# Substitutions in a nanobody designed against an NAD(P)-binding protein

The target was an NAD(P)-binding domain-containing protein from Bacteroidota.

Target sequence: MRAVIIGGSGATGKALVQYLLNSVDFTEIVLLLRREVFPAHPKLKQIIVDFGKLQDVERLIYGDLAISCLGTTRKDAGSKDAQWKIDHDLNLHFAALAKKNGIPVFVLLSAVNADAGSRIFYNRMKGSLEQHIKALDFSRLIIVQPGGLIRPDTDRAGEKLAIGALRIFNRIGLLRSYEALTVDRVALAMLRSVSRCREKINVISVSDIKDLSE

Starting nanobody, numbered sequentially: QVQLQESGGGLVQAGGSLKLSCTASGLDEDILALGWFRQIARKKREFVASISLQDGITNYLDSVKGRFIISRDDAKNTLYLQMNSLKPEDTAVYYCAALDPPNGVVDVSSVEYWGQGTQVTVSS

Predicted structure:
Amino acid sequence: MRAVIIGGSGATGKALVQYLLNSVDFTEIVLLLRREVFPAHPKLKQIIVDFGKLQDVERLIYGDLAISCLGTTRKDAGSKDAQWKIDHDLNLHFAALAKKNGIPVFVLLSAVNADAGSRIFYNRMKGSLEQHIKALDFSRLIIVQPGGLIRPDTDRAGEKLAIGALRIFNRIGLLRSYEALTVDRVALAMLRSVSRCREKINVISVSDIKDLSE
Amino acid sequence: QVQLQESGGGLVQAGGSLKLSCTASGLDEDILALGWFRQIARKKREFVASISLQDGITNYLDSVKGRFIISRDDAKNTLYLQMNSLKPEDTAVYYCAALDPPNGVVDVSSVEYWGQGTQVTVSS
Repeated sequence: MRAVIIGGSGATGKALVQYLLNSVDFTEIVLLLRREVFPAHPKLKQIIVDFGKLQDVERLIYGDLAISCLGTTRKDAGSKDAQWKIDHDLNLHFAALAKKNGIPVFVLLSAVNADAGSRIFYNRMKGSLEQHIKALDFSRLIIVQPGGLIRPDTDRAGEKLAIGALRIFNRIGLLRSYEALTVDRVALAMLRSVSRCREKINVISVSDIKDLSE
Repeated sequence: QVQLQESGGGLVQAGGSLKLSCTASGLDEDILALGWFRQIARKKREFVASISLQDGITNYLDSVKGRFIISRDDAKNTLYLQMNSLKPEDTAVYYCAALDPPNGVVDVSSVEYWGQGTQVTVSS
């Protein structure tokens, strides 16, 4: 399978990319990124994109599977409006291009309490995105709604080193295994949902994430 | 303005207990969680515990799980951290934090506002 991914540099996205690289079912993993963050791999293509001009890489958004792990905070985005442009509009633009180019399966990392009618901005934003992606009418849509995830506070050098060494020291990352197990469970659930969740629309709750990641 | 003020730090013997408090004022409706972080000497701040303001779900660093209990009193706008069975490796400056976590991830990048910190010292 060929998978195209946005948000692969985030905590869940990094864990998911590692699972995909190790899966025999995937032969090509295309990451749309602001900068390179992964070591070279035969299956991996890291495409540097200006997300204000996502249509410039439309021709690369094709294959069997499109996945979004994209998200930001109000602080990092600078405002609620700026956060909406990233978490909602950019995600929807990616999904729309994936649908236009015939990708049959879309996987969205959303959040618990996503609700387009919520008075809480974050929940309304995630819920609105879910509704708009449902309306794109993918052959199969998988919406993953995790609760709070835990990652230890590590420096950026240590985090990058851990990705490079993960295959060799799966058990030795005890300090990071705590973080990786939480984020790892969501990532594993996202991967397994592709093979196990066969409905047109699949909403993967916290309890489903636990079941899928056992 | 969001203000976070910690109290309750101090010196305690190993195996002892402390209860930290954090008074929060000026929180806006888009703060989704409150939490505790700590800075062990010569290390970066690390996540300790959080509580969701939406549904009360708690998360803990594995090394403190079962020993530390995060709680909140909505009427007093106060966050607590009950620390039991303290170990010398729990010695750190503890920070109260107001969080807006992206896609549910809770780490230093999720912190919008920090308290000033309170020292906890656990002697062997």

Nothing was measured at the bench: all structures and effects on binding are computed predictions.

## Candidate 1: V108P

Val108, in the nanobody's CDR3 loop, had no lasting contact with the target. With proline there, the candidate was predicted to bind worse than the starting design, which remained the reference, meaning the best design so far. No reliable bound arrangement emerged, so the cause is uncertain, but proline restricts the backbone and may have distorted the loop.

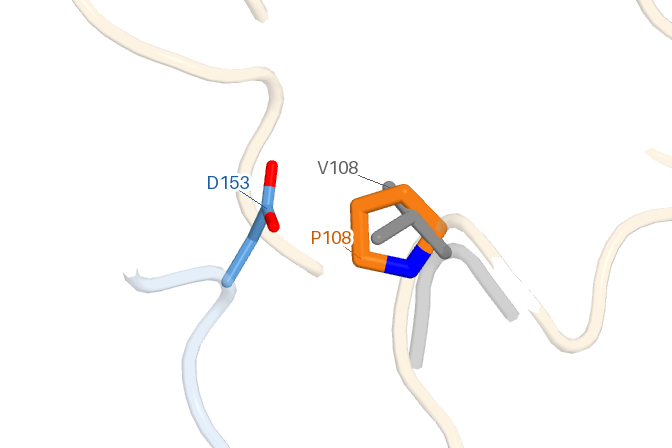
V108P overlaid on the reference pose, with the old side chain gray, the new one orange and target Asp153 blue. Dashes in these pictures mark polar contacts in a single prediction; some don't hold up in repeat predictions, and the text doesn't count them.

## Candidate 2: N103G

Asn103 in CDR3 hydrogen-bonded to target Lys126 and to the backbone of Cys69 and Leu70. It also rested against target Leu109, while its own backbone bonded to Tyr122. The glycine variant was predicted to bind worse and was set aside. Its placement was uncertain, but removing the side chain probably cost a polar anchor and loosened the loop.

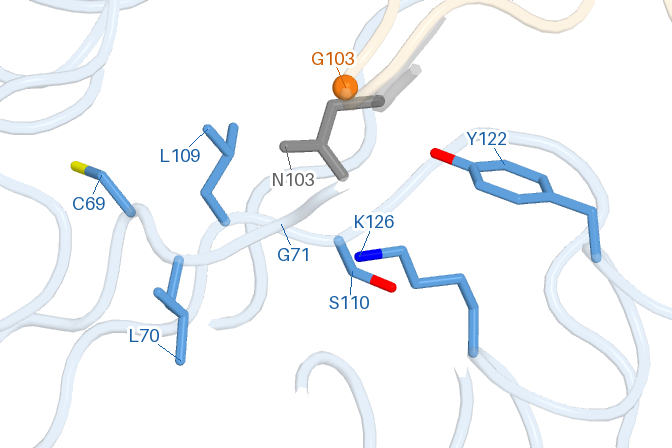
N103G among target residues including Cys69, Leu70, Leu109, Tyr122 and Lys126.

## Candidate 3: D28Y, D30F and P102T

In CDR1, Asp28 formed a salt bridge with target Arg74, and Asp30 paired with Arg74 and Lys80. Pro102 in CDR3 lay against target Thr72 and Thr73. Replacing all three gave a design predicted to bind worse, so the reference stood. The new contacts could not be established. Losing acidic groups opposite a basic patch may have hurt, as may losing proline's rigidity.

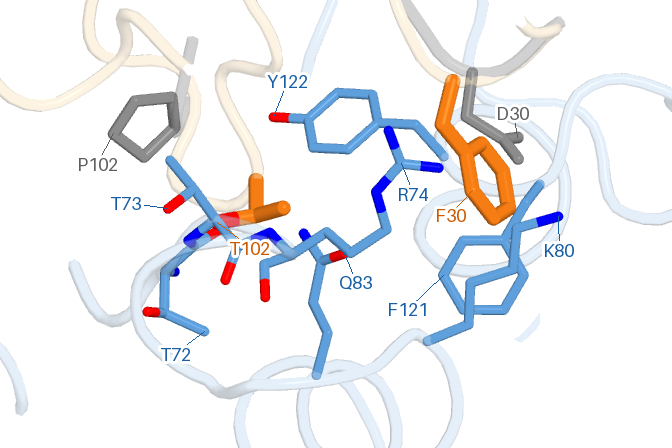
D30F and P102T overlaid on the reference pose, near target Thr72, Thr73, Arg74 and Lys80.

## Candidate 4: D28P, D100S and D107L

Binder Asp28 paired with target Arg74. In CDR3, Asp100 hydrogen-bonded to that arginine's backbone, and Asp107 formed a salt bridge with target Arg151. This combination was predicted to bind worse and was dropped. It had no dependable pose. Poorer charge pairing is a plausible cause, though no single substitution can be blamed.

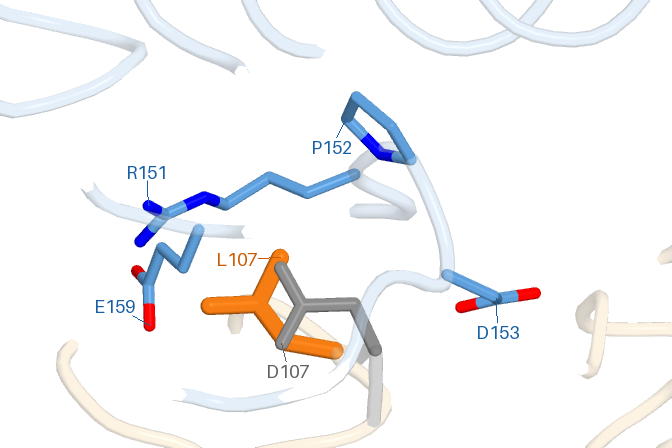
D107L with target Arg151, Pro152, Asp153 and Glu159.

## Candidate 5: D107F

Here binder Asp107, the partner of target Arg151, changed alone. The phenylalanine version was predicted to bind worse, leaving the reference in place. Although its contacts were unresolved, the result suggests that the negative charge mattered: an aromatic ring can stack on arginine but cannot form a salt bridge.

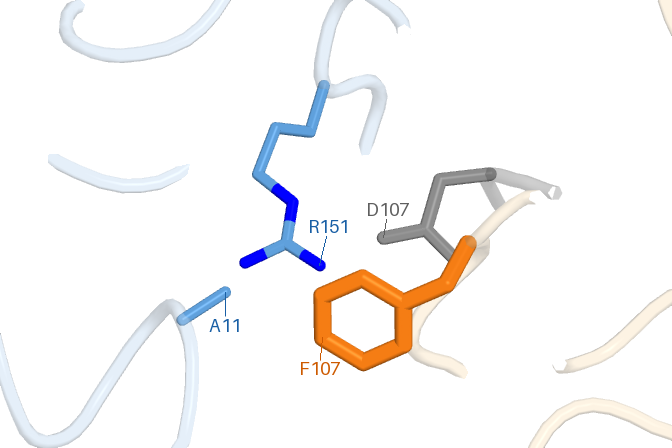
D107F overlaid on the reference pose, with target Ala11 and Arg151.

## Candidate 6: V106I

Val106 in CDR3 was hydrogen-bonded to target Leu149, backbone to backbone. Isoleucine added just one carbon, yet the candidate was predicted to bind worse and was not kept. It could not be placed reliably, and the old contact does not explain the result, since isoleucine offers the same backbone groups.

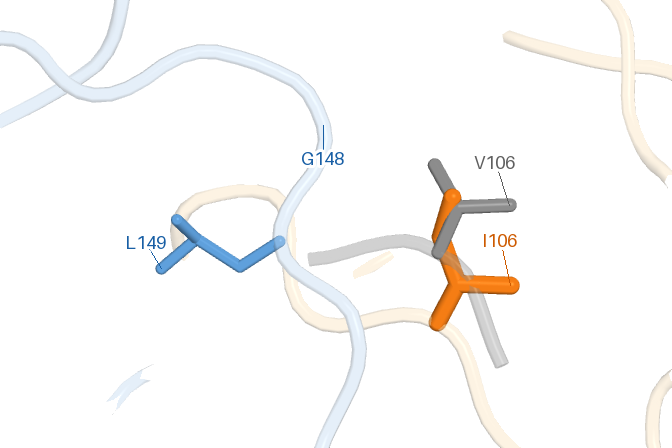
V106I beside target Gly148 and Leu149.

## Candidate 7: V111L

The backbone of CDR3 Val111 hydrogen-bonded to target Lys75. Carrying leucine instead, the nanobody was predicted to bind worse, and valine stayed. No trustworthy complex showed why. Valine branches close to the backbone and favors extended conformations, which may have suited this end of the loop.

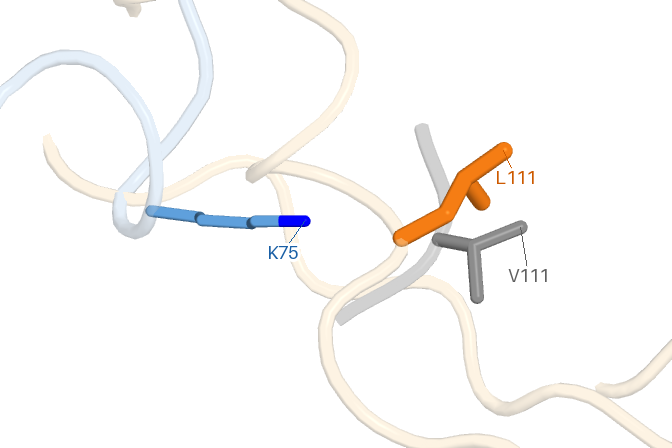
V111L overlaid on the reference pose, beside target Lys75.

## Candidate 8: L32Y

Leu32 in CDR1 sat against target Tyr122. The tyrosine variant was predicted to bind worse and was discarded. Its position on the target was unclear, but a larger, rigid ring with a polar tip may have fitted poorly where leucine had made a nonpolar contact.

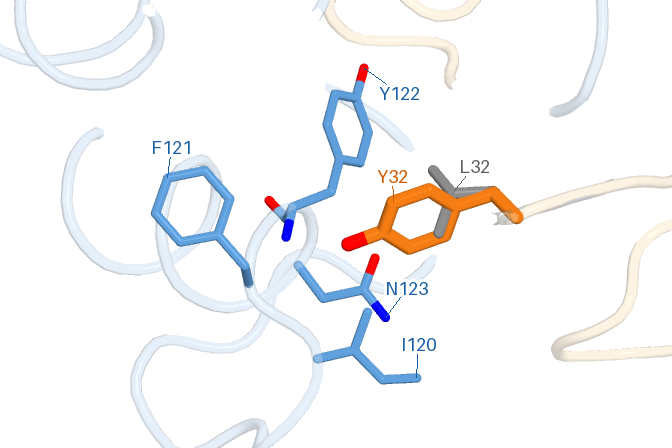
L32Y overlaid on the reference pose, with target Ile120, Phe121, Tyr122 and Asn123.

## Candidate 9: P101Y

Pro101 in CDR3 only grazed target Thr73 and Tyr122. With tyrosine in its place, the design was predicted to bind worse, and the reference held. No convincing pose was found. Since proline touched so little, its value may have lain in shaping the loop.

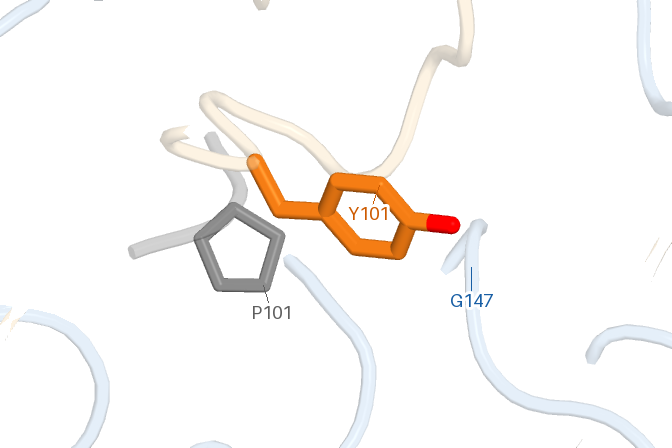
P101Y with target Gly147.

## Candidate 10: V108R

Arginine replaced binder Val108, which had no consistent target partner. This candidate was predicted to bind worse and went no further. Its contacts were undetermined. That both proline and arginine fared poorly hints that valine supported the nanobody's own structure.

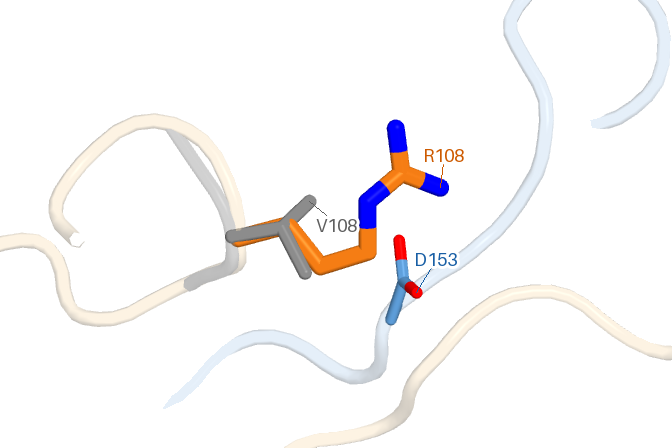
V108R overlaid on the reference pose, near target Asp153.

## Candidate 11: I31T, D100N and V106L

Ile31 in CDR1 brushed target Arg74, binder Asp100 bonded to that arginine's backbone, and binder Val106 shared a backbone hydrogen bond with target Leu149. The combined variant was predicted to bind better and became the reference.

Leu106 kept the backbone bond and added packing against target Gly148 and Leu149. Thr31 still brushed Arg74, while Asn100 lost the hydrogen bond and only skimmed target Thr73 and Arg74. Target Lys75 also lost its bond to binder Val111 and its packing with Glu112. Leucine branches farther from the backbone than valine or isoleucine, which might explain the contrast with V106I. However, V106L was never tested alone, so the credit belongs to the set.

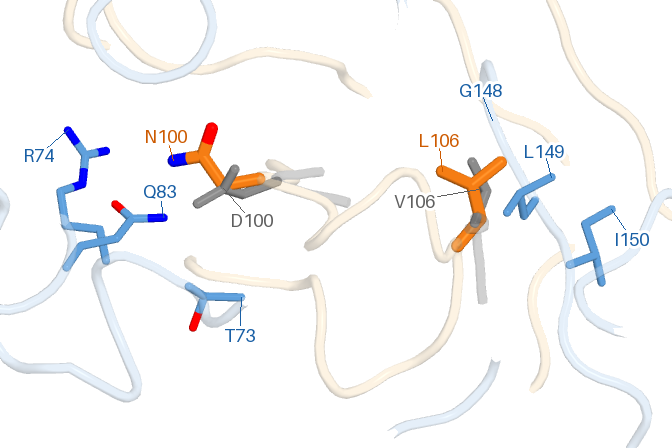
V106L and D100N with target residues including Thr73, Arg74, Gly148 and Leu149.

## Candidate 12: V105D

In the new reference, CDR3 Val105 rested on target Ala11. The aspartate version was predicted to bind better and took over as the reference. Asp105 formed a salt bridge with target Arg151. Elsewhere, binder Asn59 settled against target Gly148, and Val111 regained its backbone bond to target Lys75. Pairing with the arginine was probably worth more than a small nonpolar contact.

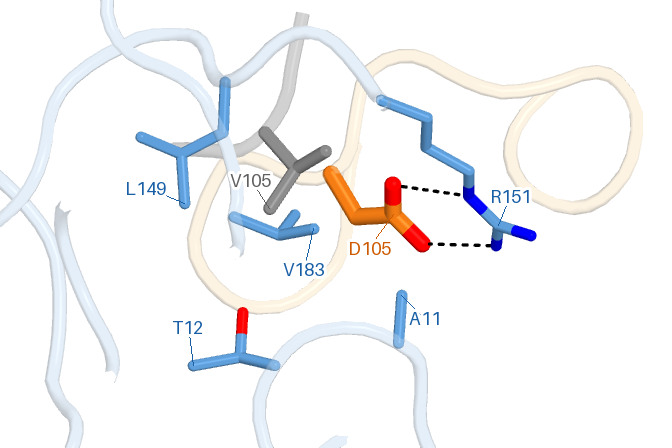
V105D with target Ala11, Thr12, Leu149, Arg151 and Val183.

## Candidate 13: L53R

Leu53 in CDR2 made no persistent contact with the target. With arginine there, the nanobody was predicted to bind better, and the substitution joined the reference. Arg53 found no steady partner either, so the contacts leave this gain unexplained.

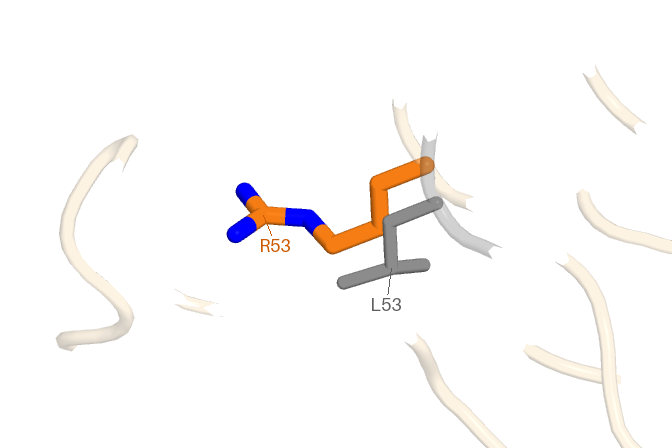
L53R, with no target residue near enough to draw.

## Candidate 14: D28E, T31V and D107S

Binder Asp28 formed a salt bridge with target Arg74, which Thr31 touched lightly. Binder Asp107 both lay against target Arg151 and paired with its charge. This candidate was predicted to bind far worse, and none of its substitutions was kept. It yielded no reliable pose. Losing the charge at position 107 is a likely contributor, given D107F, but the longer acid at 28 and the valine at 31 may also have mattered.

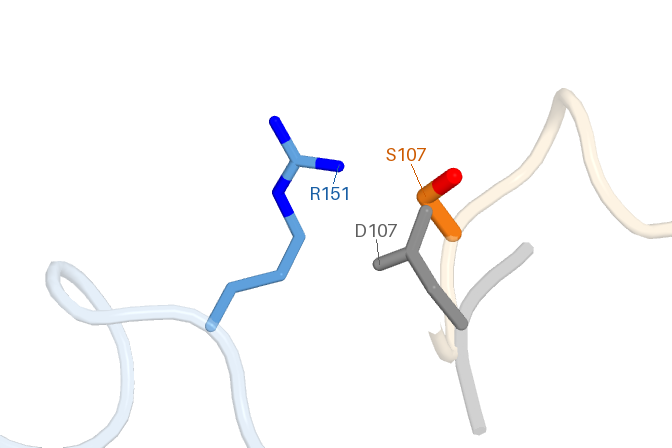
D107S beside target Arg151.

## Candidate 15: I57R

Ile57 in CDR2 had no regular contact with the target. The arginine variant was predicted to bind about as well as the reference and was not carried forward. Arg57 just reached target Val112 and Val206, whose nonpolar side chains presumably offered its charge little.

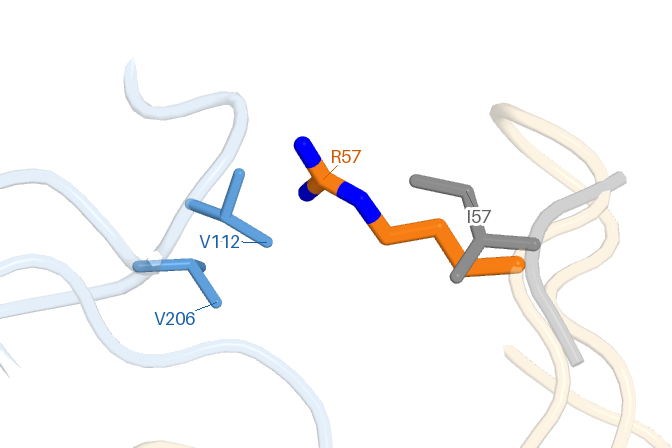
I57R with target Val112 and Val206.

## The resulting design

The best design was candidate 13, carrying I31T, L53R, D100N, V105D and V106L. It was predicted to bind far better than the starting nanobody, and its interface was modelled with confidence.

Final sequence: QVQLQESGGGLVQAGGSLKLSCTASGLDEDTLALGWFRQIARKKREFVASISRQDGITNYLDSVKGRFIISRDDAKNTLYLQMNSLKPEDTAVYYCAALNPPNGDLDVSSVEYWGQGTQVTVSS

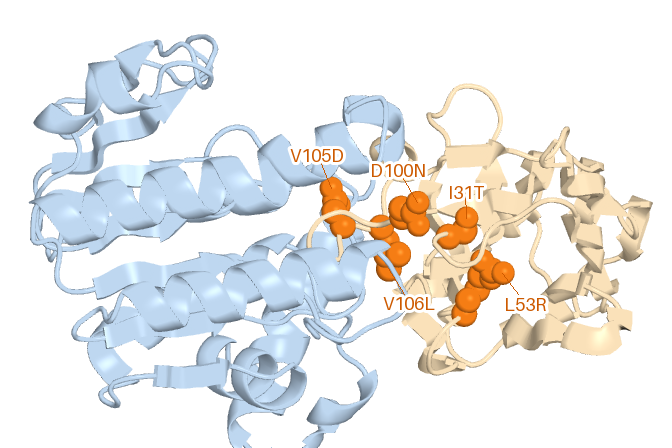
The whole final complex, with the target pale blue, the binder pale orange and side chains that differ from the start as orange spheres.

## What this target wants from a binder

The predictions favor an interface centered on CDR3. There, Pro102 lay against target Thr72 and Thr73, and Asn103 supplied a compact polar side chain for target Leu70 and Lys126. The backbones of binder Gly104 and Leu106 bonded to target Leu149, with leucine adding nonpolar packing, although its benefit was seen only in combination.

They also favor acids opposite the target's basic residues. The clearest case is binder Asp105 and Asp107 facing Arg151, each supported by a single substitution. In the final model, binder Asp28 and Glu112 also paired with target Arg74, Glu29 with Arg119, and Asp30 with Lys80, though none was tested alone. On the binder, leucine was preferred to tyrosine at 32, and arginine to leucine at 53, the latter for no evident reason.

The predictions argue against removing the charge at binder position 107, stripping the side chain from 103, or placing isoleucine at 106. They also favor keeping Pro101, Val108 and Val111, whose side chains did little at the interface but may have held CDR3 in shape.